# Glycine Cleavage System H Protein and a Nanobody: Reasoning Through Mutations

Target, glycine cleavage system H protein: MSLPESFSYSEDHEWIDAIADSAAGATVKVGITSVATDRLGEVVFAELPQVGDSVEAGETCGEVESTKSVSDLYSPVTGTVTAVNDAVHDDYSIINNDPFGDGWLFEVEVESVGKLLTADEYAEANGV

Starting nanobody, the first parent: QVQLQESGGGLVQAGGSLRLSCAASGSRHPMDEMGWYRQAPGKQRELVAVISSGGTNYADSVKGRFTISRDNAKNTVYLQMDSLRPEDTAVYYCNAIDAKKFLAEYWGQGTQVTVSS

The predicted pose of the binder on its target:
């Protein structure tokens, strides 16, 4: 699966479904990239922030567990969580099967963005 | 961005000793696993030693002669190489894995070790 060009990407392998410059004041979805899911393998658990939680760009806000490891989930943005993808808890394999679509993790009403890369920059940094 | 920087390579006579160091910079936490690999000319890169919370592992060819250790506060791994042989001549590469960053893998640029007879 190719990297959506309309998304922005963190060095911590999270994405938002918006261009970084237009994200402040918007509500965005957050997920992890196919680079992350390819390394993790089968996801078996995710601990996500709750609706109403504050998240801060570059700080831990949850975790993703696979058969291989437990990885920290960092927020790519600062803001307030407005939704969590309940379908993930019904079937964690959505994260593996559609990381940029149905595998989204939570939504944030964005105050500010962290350090984000374009799809081309992220692809170059990760050899994809 | 995580970067690995090796040091301590050089020229040594057979039977001698060297100590390699590799510091990981740009990480917010210690790496889950760190290790050393080596590549001699015309050969594939091979594992030398690895250290994690689960312990250490060594290639058979270096057991009893090489010792891997780490300093988590400095995010640094060391390789003490004793009783060096000409066949230990290779470029030695530092490797690190960050399980907390989706098993991200990092490599250093390598440091040359040359063991003369």
């Amino acid at each position: 699966m190719s990297l959506p060009e309309s998304f922005s990407y963190s060095e911590d392998h999270e994405w938002i479904d918006a261009i970084a410059d237009s994200a402040a004041g918007a509500t965005v979805k957050v997920g992890i990239t196919s680079v992350a899911t390819d390394r993790l393998g089968e996801v078996v658990f995710a601990e996500l922030p709750q609706v109403g939680d504050s998240v801060e760009a570059g700080e831990t806000c949850g975790e993703v567990e696979s058969t291989k490891s437990v990885s920290d989930l960092y927020s790519p943005v600062t803001g307030t969580v407005t939704a969590v993808n309940d379908a993930v808890h019904d079937d964690y394999s959505i994260i593996n099967n559609d990381p940029f679509g149905d595998g989204w993790l939570f939504e944030v009403e964005v105050e500010s963005v962290g350090k984000l890369l374009t799809a081309d920059e992220y692809a170059e940094a990760n050899g994809v | 961005q995580v970067q690995l920087q090796e040091s301590g390579g050089g020229l040594v006579q057979a039977g001698g000793s060297l100590r390699l160091s590799c510091a990981a910079s740009g990480s917010r936490h210690p790496m889950d696993e760190m290790g050393w690999y080596r590549q001699a000319p015309g050969k594939q890169r091979e594992l030398v030693a690895v250290i994690s919370s689960g312990g250490t592992n060594y290639a058979d060819s270096v057991k009893g002669r090489f010792t891997i250790s780490r300093d988590n506060a400095k995010n640094t791994v060391y390789l003490q190489m004793d009783s060096l042989r000409p066949e230990d001549t290779a470029v030695y590469y530092c490797n690190a894995i960050d399980a907390k960053k989706f098993l991200a893998e990092y490599w250093g640029q390598g440091t040359q070790v040359t063991v003369s007879s």

Nothing here was measured in a laboratory: the structures are computed, and each effect is called from how a structure prediction model rates the interface. Residues are numbered sequentially along each chain.

## K101L

Problem: Position 101 of the nanobody lies in CDR3, its third hypervariable loop. The mutation K101L replaces a long, positively charged side chain with a shorter, greasy one. What happens to the modelled interface?

Solution: It improves, and K101L is carried forward into the parent. Lys101 forms a salt bridge with the target's Asp12. Leu101 gives that up but lies against the target's Asp12, His13 and Tyr74, and the nanobody's Gln1 gains a backbone hydrogen bond to Glu11 of the target. A likely reason is that burying a nonpolar side chain against His13 and Tyr74 is worth more here than one charge pair.

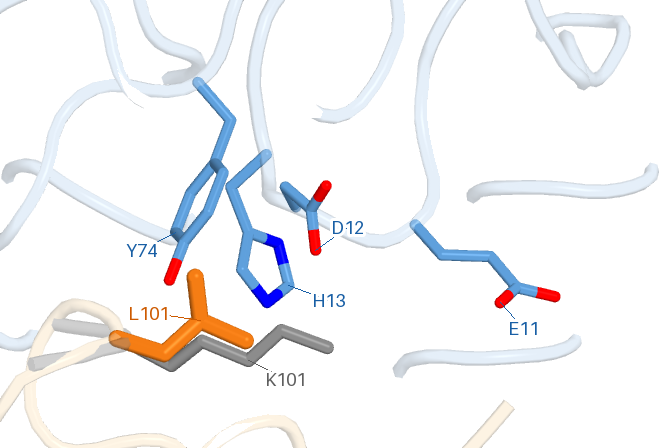
Close-up of K101L, with the old side chain in gray, the new one in orange and the target's Glu11, Asp12, His13 and Tyr74 in blue. These views use one predicted model apiece and draw its polar contacts as dashes; a bond that most other predictions lack is treated as absent in the text.

## E105G

Problem: Near the end of CDR3, E105G removes an acidic side chain altogether. Does the modelled interface notice?

Solution: Hardly: it stays about the same, and the parent is kept. In the parent, Glu105 only grazes the target's Arg39, and Gly105 has no steady contact with the target. Presumably little is lost because the glutamate contributes little in this parent.

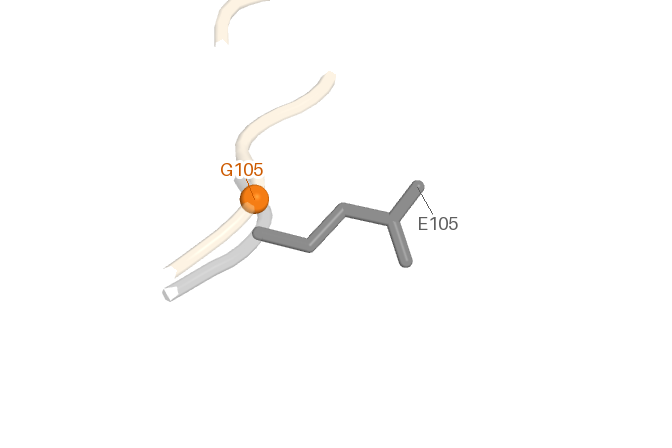
Close-up of E105G, with no target residue close enough to be drawn.

## L101A/L103F

Problem: Two CDR3 leucines change together. L101A trims one to a small stub, while L103F swaps the other for a bulkier aromatic ring. How does the variant compare with the parent?

Solution: The modelled interface deteriorates sharply, so neither mutation is kept. In the parent, Leu101 rests on the target's Asp12, His13 and Tyr74, and Leu103 on its Arg39, Lys68 and Ser69. In the variant, the model cannot place either residue with confidence. Alanine may be too small to replace Leu101's contacts, but the pair leaves open which mutation does the harm.

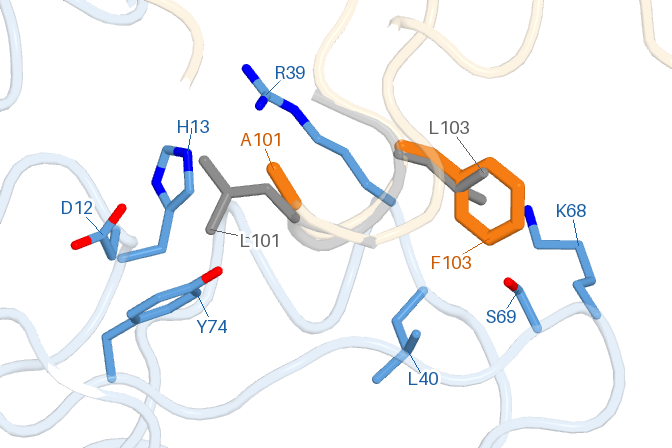
Close-up of L101A/L103F, with the target's Asp12, His13, Arg39, Leu40, Lys68, Ser69 and Tyr74.

## L101K/F102L

Problem: L101K restores the original lysine, and F102L exchanges the neighbouring aromatic ring for a smaller aliphatic side chain. What does the combination do?

Solution: The modelled interface deteriorates sharply, and the parent stands. Phe102 sits among the target's His13, Ile32, Ala36, Leu40, Val64 and Ser71, with a backbone hydrogen bond to Ser71; the variant has no dependable placement for Lys101 or Leu102. The starting design tolerated Lys101, so the size of this loss hints that losing the aromatic ring matters too, though no variant tests F102L alone.

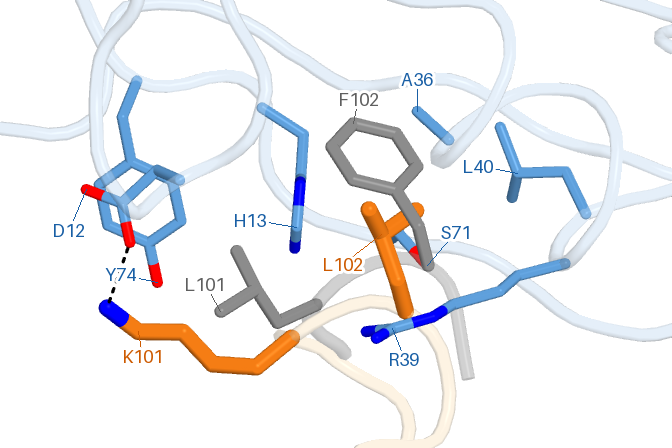
Close-up of L101K/F102L, with the target's Asp12, His13, Ala36, Arg39, Leu40, Ser71 and Tyr74.

## L103G

Problem: Here a single mutation, L103G, strips the side chain from a CDR3 leucine. Can the loop do without it?

Solution: Not according to the model. The modelled interface deteriorates, and Leu103 stays in the parent. That leucine covers the target's Arg39, Lys68 and Ser69, whereas Gly103 cannot be positioned reliably. Glycine has no side chain to cover those residues and makes a loop more flexible, which plausibly accounts for the loss.

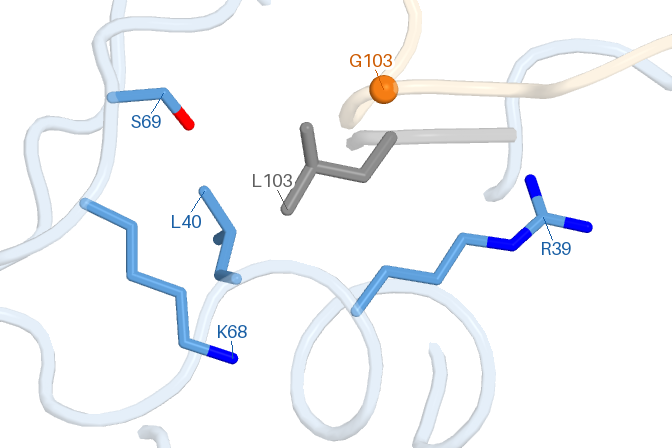
Close-up of L103G, with the target's Arg39, Leu40, Lys68 and Ser69.

## K100Y/L101F

Problem: Two adjacent CDR3 residues both become aromatic: K100Y gives up a positive charge, and L101F enlarges a greasy side chain. Is the extra ring surface useful?

Solution: The modelled interface deteriorates sharply, and the parent is unchanged. Lys100 shares a backbone-to-backbone hydrogen bond with the target's Asp72, and Leu101 touches Asp12, His13 and Tyr74. Neither replacement gets a trustworthy position. Losing a positive charge beside acidic Asp72 may contribute, but the two effects cannot be separated here.

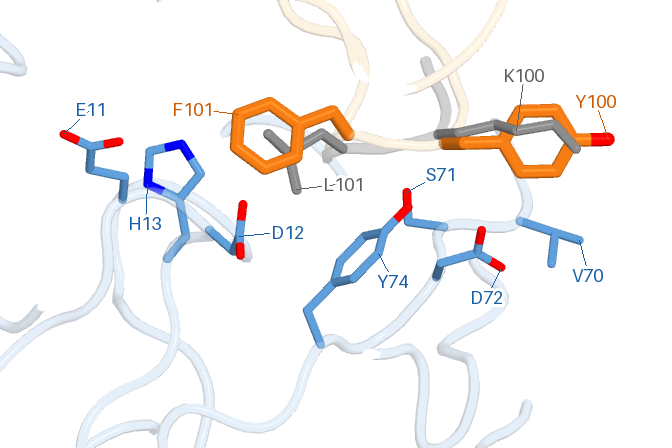
Close-up of K100Y/L101F, with the target's Glu11, Asp12, His13, Val70, Ser71, Asp72 and Tyr74.

## R28H/F102G

Problem: This variant reaches into two loops. R28H, in CDR1, replaces arginine with the smaller, more weakly basic histidine; F102G, in CDR3, removes an aromatic side chain. What follows?

Solution: A sharp deterioration of the modelled interface, with both mutations dropped. The parent's Arg28 forms a salt bridge with the target's Asp12, hydrogen-bonds to the backbone of Gly58 and lies against Tyr74. Phe102 fills the mostly nonpolar patch around Ile32, Ala36, Leu40 and Val64. The model settles on no clear position for either new residue. Glycine would leave that patch unfilled, a probable part of the loss, but the share due to R28H is unknown.

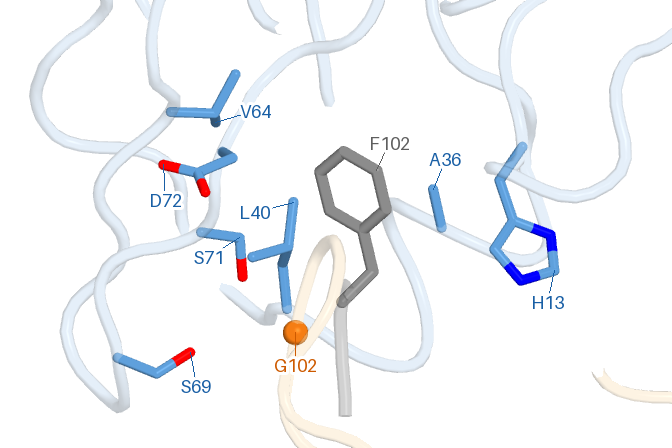
Close-up of F102G from this variant, with the target's His13, Ala36, Leu40, Val64, Ser69, Ser71 and Asp72.

## K100D

Problem: K100D reverses the charge at one CDR3 position, from positive to negative. Does the sign matter?

Solution: It appears to, since the modelled interface deteriorates and Lys100 remains in the parent. The backbone-to-backbone hydrogen bond with the target's Asp72 survives, so that is not what is lost. Instead, Asp100 brings a second negative charge close to Asp72, and repulsion between the two is the natural inference.

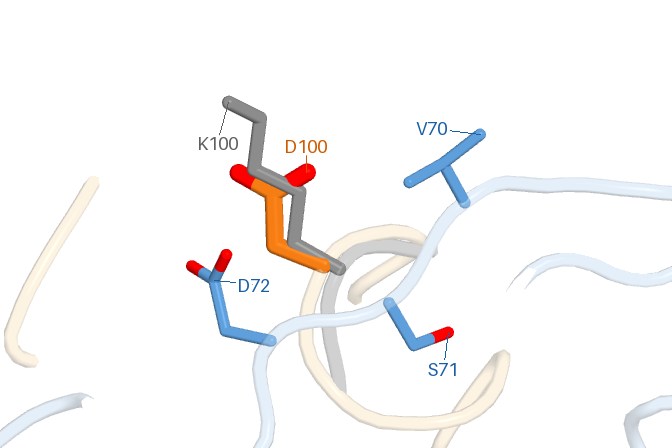
Close-up of K100D, with the target's Val70, Ser71 and Asp72.

## F102R

Problem: F102R puts a long, charged side chain where CDR3 has an aromatic ring. Can arginine take its place?

Solution: The modelled interface deteriorates sharply, and the parent keeps Phe102. That ring sits among the target's His13, Ile32, Ala36, Leu40, Val64 and Ser71; the model finds no convincing placement for Arg102. With no second mutation to share the blame, the likely problem is a charge set against a largely nonpolar surface.

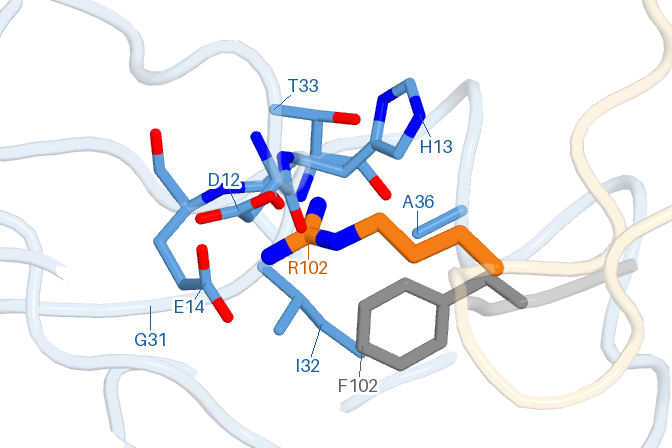
Close-up of F102R, the variant laid onto the earlier design's pose, with the target's Asp12, His13, Glu14, Gly31, Ile32, Thr33 and Ala36.

## E105W

Problem: E105W replaces the acidic residue near the end of CDR3 with the largest aromatic one. Does the added bulk find something to hold?

Solution: It does not, and the modelled interface deteriorates; the parent retains Glu105. Trp105 merely brushes the target's Arg39, just as Glu105 does. The listed contacts therefore do not explain the loss.

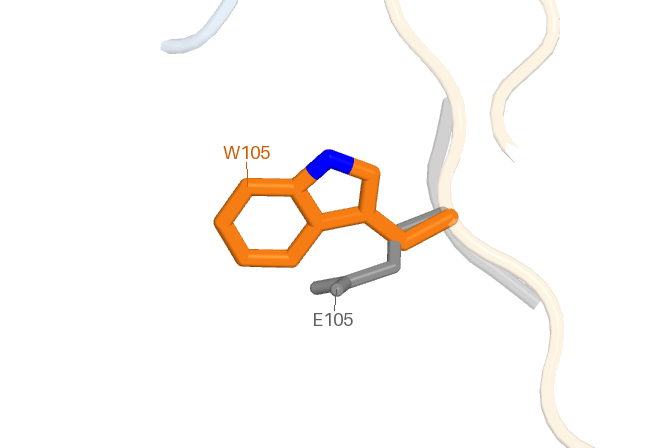
Close-up of E105W, with no target residue close enough to be drawn.

## L101F/F102Y

Problem: In CDR3, L101F turns a leucine into a larger aromatic residue, while F102Y adds a hydroxyl group to an existing ring. Where does this leave the interface?

Solution: About level with the parent, which therefore stays as it was. Phe101 still meets the target's Asp12 and His13 but loses Tyr74. Tyr102 keeps His13, Ala36, Leu40, Ser71 and the backbone hydrogen bond to Ser71, trading Ile32 and Val64 for Arg39. Gln1's backbone bond to Glu11 and Leu103's contact with Arg39 also disappear. Both replacements stay greasy or aromatic, which may be why the loop holds its place.

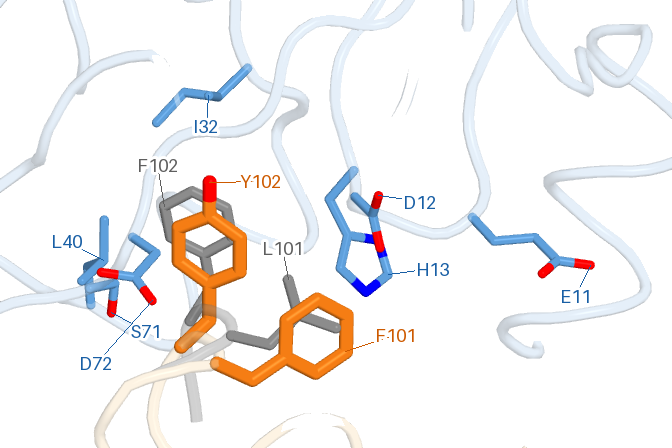
Close-up of L101F/F102Y, with the target's Glu11, Asp12, His13, Ile32, Leu40, Ser71 and Asp72.

## K100R/F102Y

Problem: F102Y returns, now beside K100R, which exchanges one positively charged side chain for another. Does this pairing change the picture?

Solution: Yes, the modelled interface improves, and both mutations join the parent. Arg100 keeps the backbone bond with the target's Asp72 and adds salt bridges with Glu63 and Asp72. Tyr102 retains the parent's contacts, while its side chain gains hydrogen bonds to Glu14 and to the backbone of Asp72. The Gln1 bond to Glu11 is lost. Extra polar pairing on an acidic edge is a reasonable explanation, but credit cannot be divided between the two mutations.

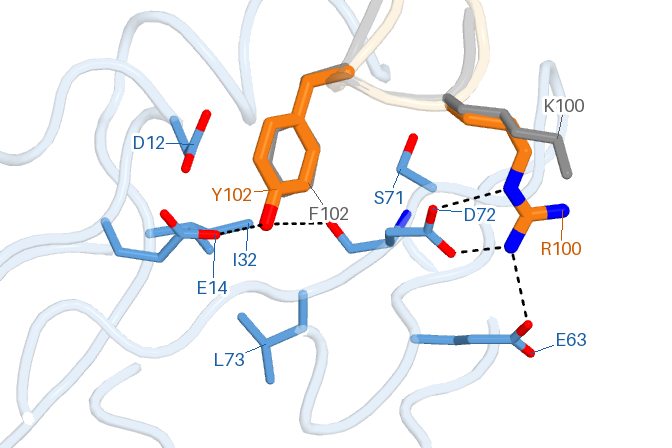
Close-up of K100R/F102Y, with the target's Asp12, Glu14, Ile32, Glu63, Ser71, Asp72 and Leu73.

## A104M

Problem: A104M extends a tiny CDR3 side chain into a long, flexible, nonpolar one. Is there room for it, and any use?

Solution: The modelled interface improves, and A104M is carried forward. Ala104 scarcely reaches the target's Arg39, whereas Met104 lies against His13, Val35 and Arg39. Gln1 regains its backbone bond to Glu11, and Leu103 acquires one to Arg39, though Arg100 loses its salt bridge with Glu63. The simplest reading is that a longer greasy side chain covers surface that alanine leaves bare.

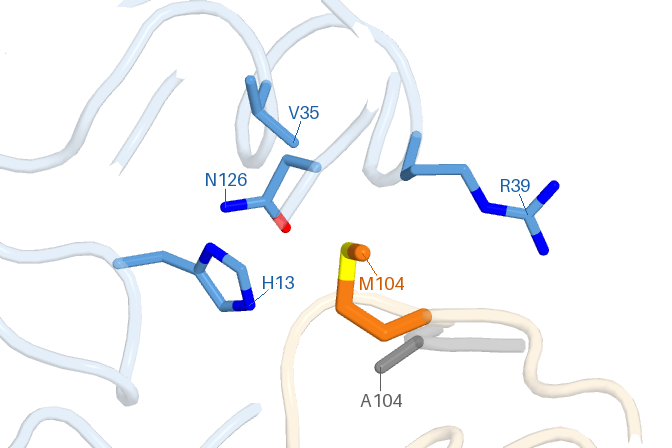
Close-up of A104M, with the target's His13, Val35, Arg39 and Asn126.

## R100Y/L103W

Problem: R100Y removes a positive charge from CDR3, and L103W enlarges a leucine into a double-ringed aromatic. Does the bulk compensate for the charge?

Solution: Evidently not: the modelled interface deteriorates, and the parent holds. Tyr100 preserves the backbone bond with the target's Asp72 but not the salt bridge. Trp103 maintains the backbone bond to Arg39 and touches Arg39, Lys68 and Ser69, while Tyr102 even gains a backbone-to-backbone bond with Leu40. The missing salt bridge is the clearest loss, though L103W may also contribute.

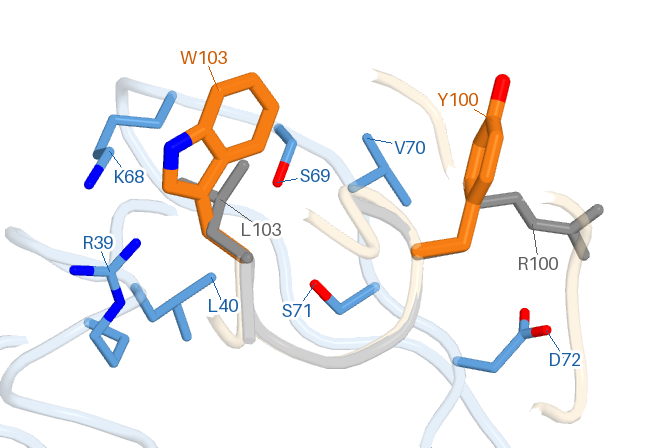
Close-up of R100Y/L103W, with the target's Arg39, Leu40, Lys68, Ser69, Val70, Ser71 and Asp72.

## Y102E/L103M

Problem: Y102E replaces an aromatic ring with an acid, and L103M swaps one nonpolar CDR3 side chain for another. What becomes of the loop?

Solution: The modelled interface deteriorates sharply, and neither mutation is adopted. Tyr102 rests among the target's His13, Ile32, Ala36, Leu40 and Ser71 and hydrogen-bonds to Glu14; Leu103 touches Lys68 and Ser69. Neither new residue is placed with any certainty. A negative charge near Glu14 and a nonpolar patch looks unfavourable, but L103M is not tested separately.

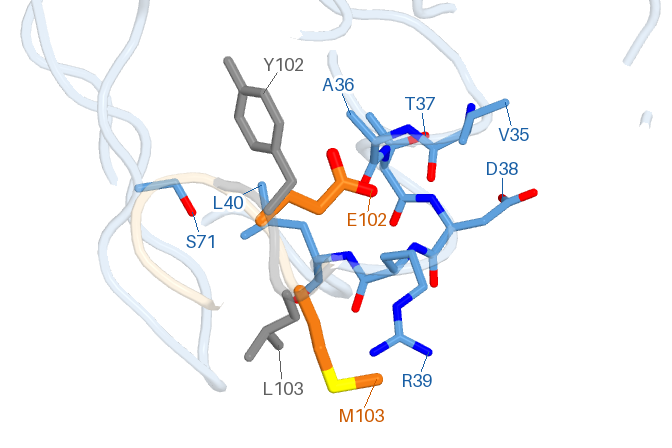
Close-up of Y102E/L103M, the variant laid onto the earlier design's pose, with the target's Val35, Ala36, Thr37, Asp38, Arg39, Leu40 and Ser71.

## The resulting design

The best design overall carries K100R, K101L, F102Y and A104M. Its modelled interface is much improved over the start, though the model's confidence in it is only moderate.

Best nanobody: QVQLQESGGGLVQAGGSLRLSCAASGSRHPMDEMGWYRQAPGKQRELVAVISSGGTNYADSVKGRFTISRDNAKNTVYLQMDSLRPEDTAVYYCNAIDARLYLMEYWGQGTQVTVSS

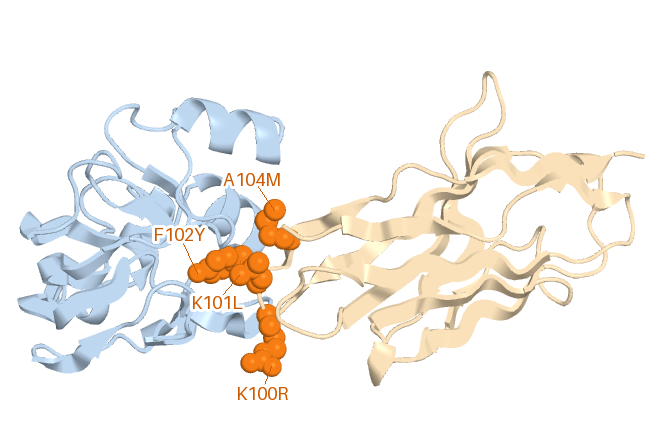
The whole final complex, with the target in pale blue, the nanobody in pale orange and the side chains that differ from the start as orange spheres.

## What this target wants from a binder

The predictions favour a CDR3 that carries most of the interface. Position 102 calls for an aromatic side chain against the target's Ile32, Ala36 and Leu40. Arginine alone fails badly there, and leucine, glycine and glutamate each fail in company. Tyrosine is accepted, and may add hydrogen bonds.

Position 100, beside Asp72, favours a positive charge. Aspartate is harmful on its own, and both variants with tyrosine do worse, though each also carries another mutation.

Nonpolar side chains suit the neighbouring positions. Leucine outperforms lysine at 101, methionine outperforms alanine at 104, and leucine is worth keeping at 103, where glycine costs the interface. Larger or different nonpolar residues at 103 appear only in losing pairs, so their own effects remain unclear.

At 105, glycine changes little in an earlier parent and tryptophan hurts. Glutamate is the safer choice, especially as it forms a salt bridge with the target's Arg39 in the final model. In CDR1, Arg28 is worth keeping for its predicted contacts with Asp12, Gly58 and Tyr74, although no variant tests it alone.

Above all, the predictions advise against placing acids near Asp72 or Glu14, and against charge or missing bulk at position 102.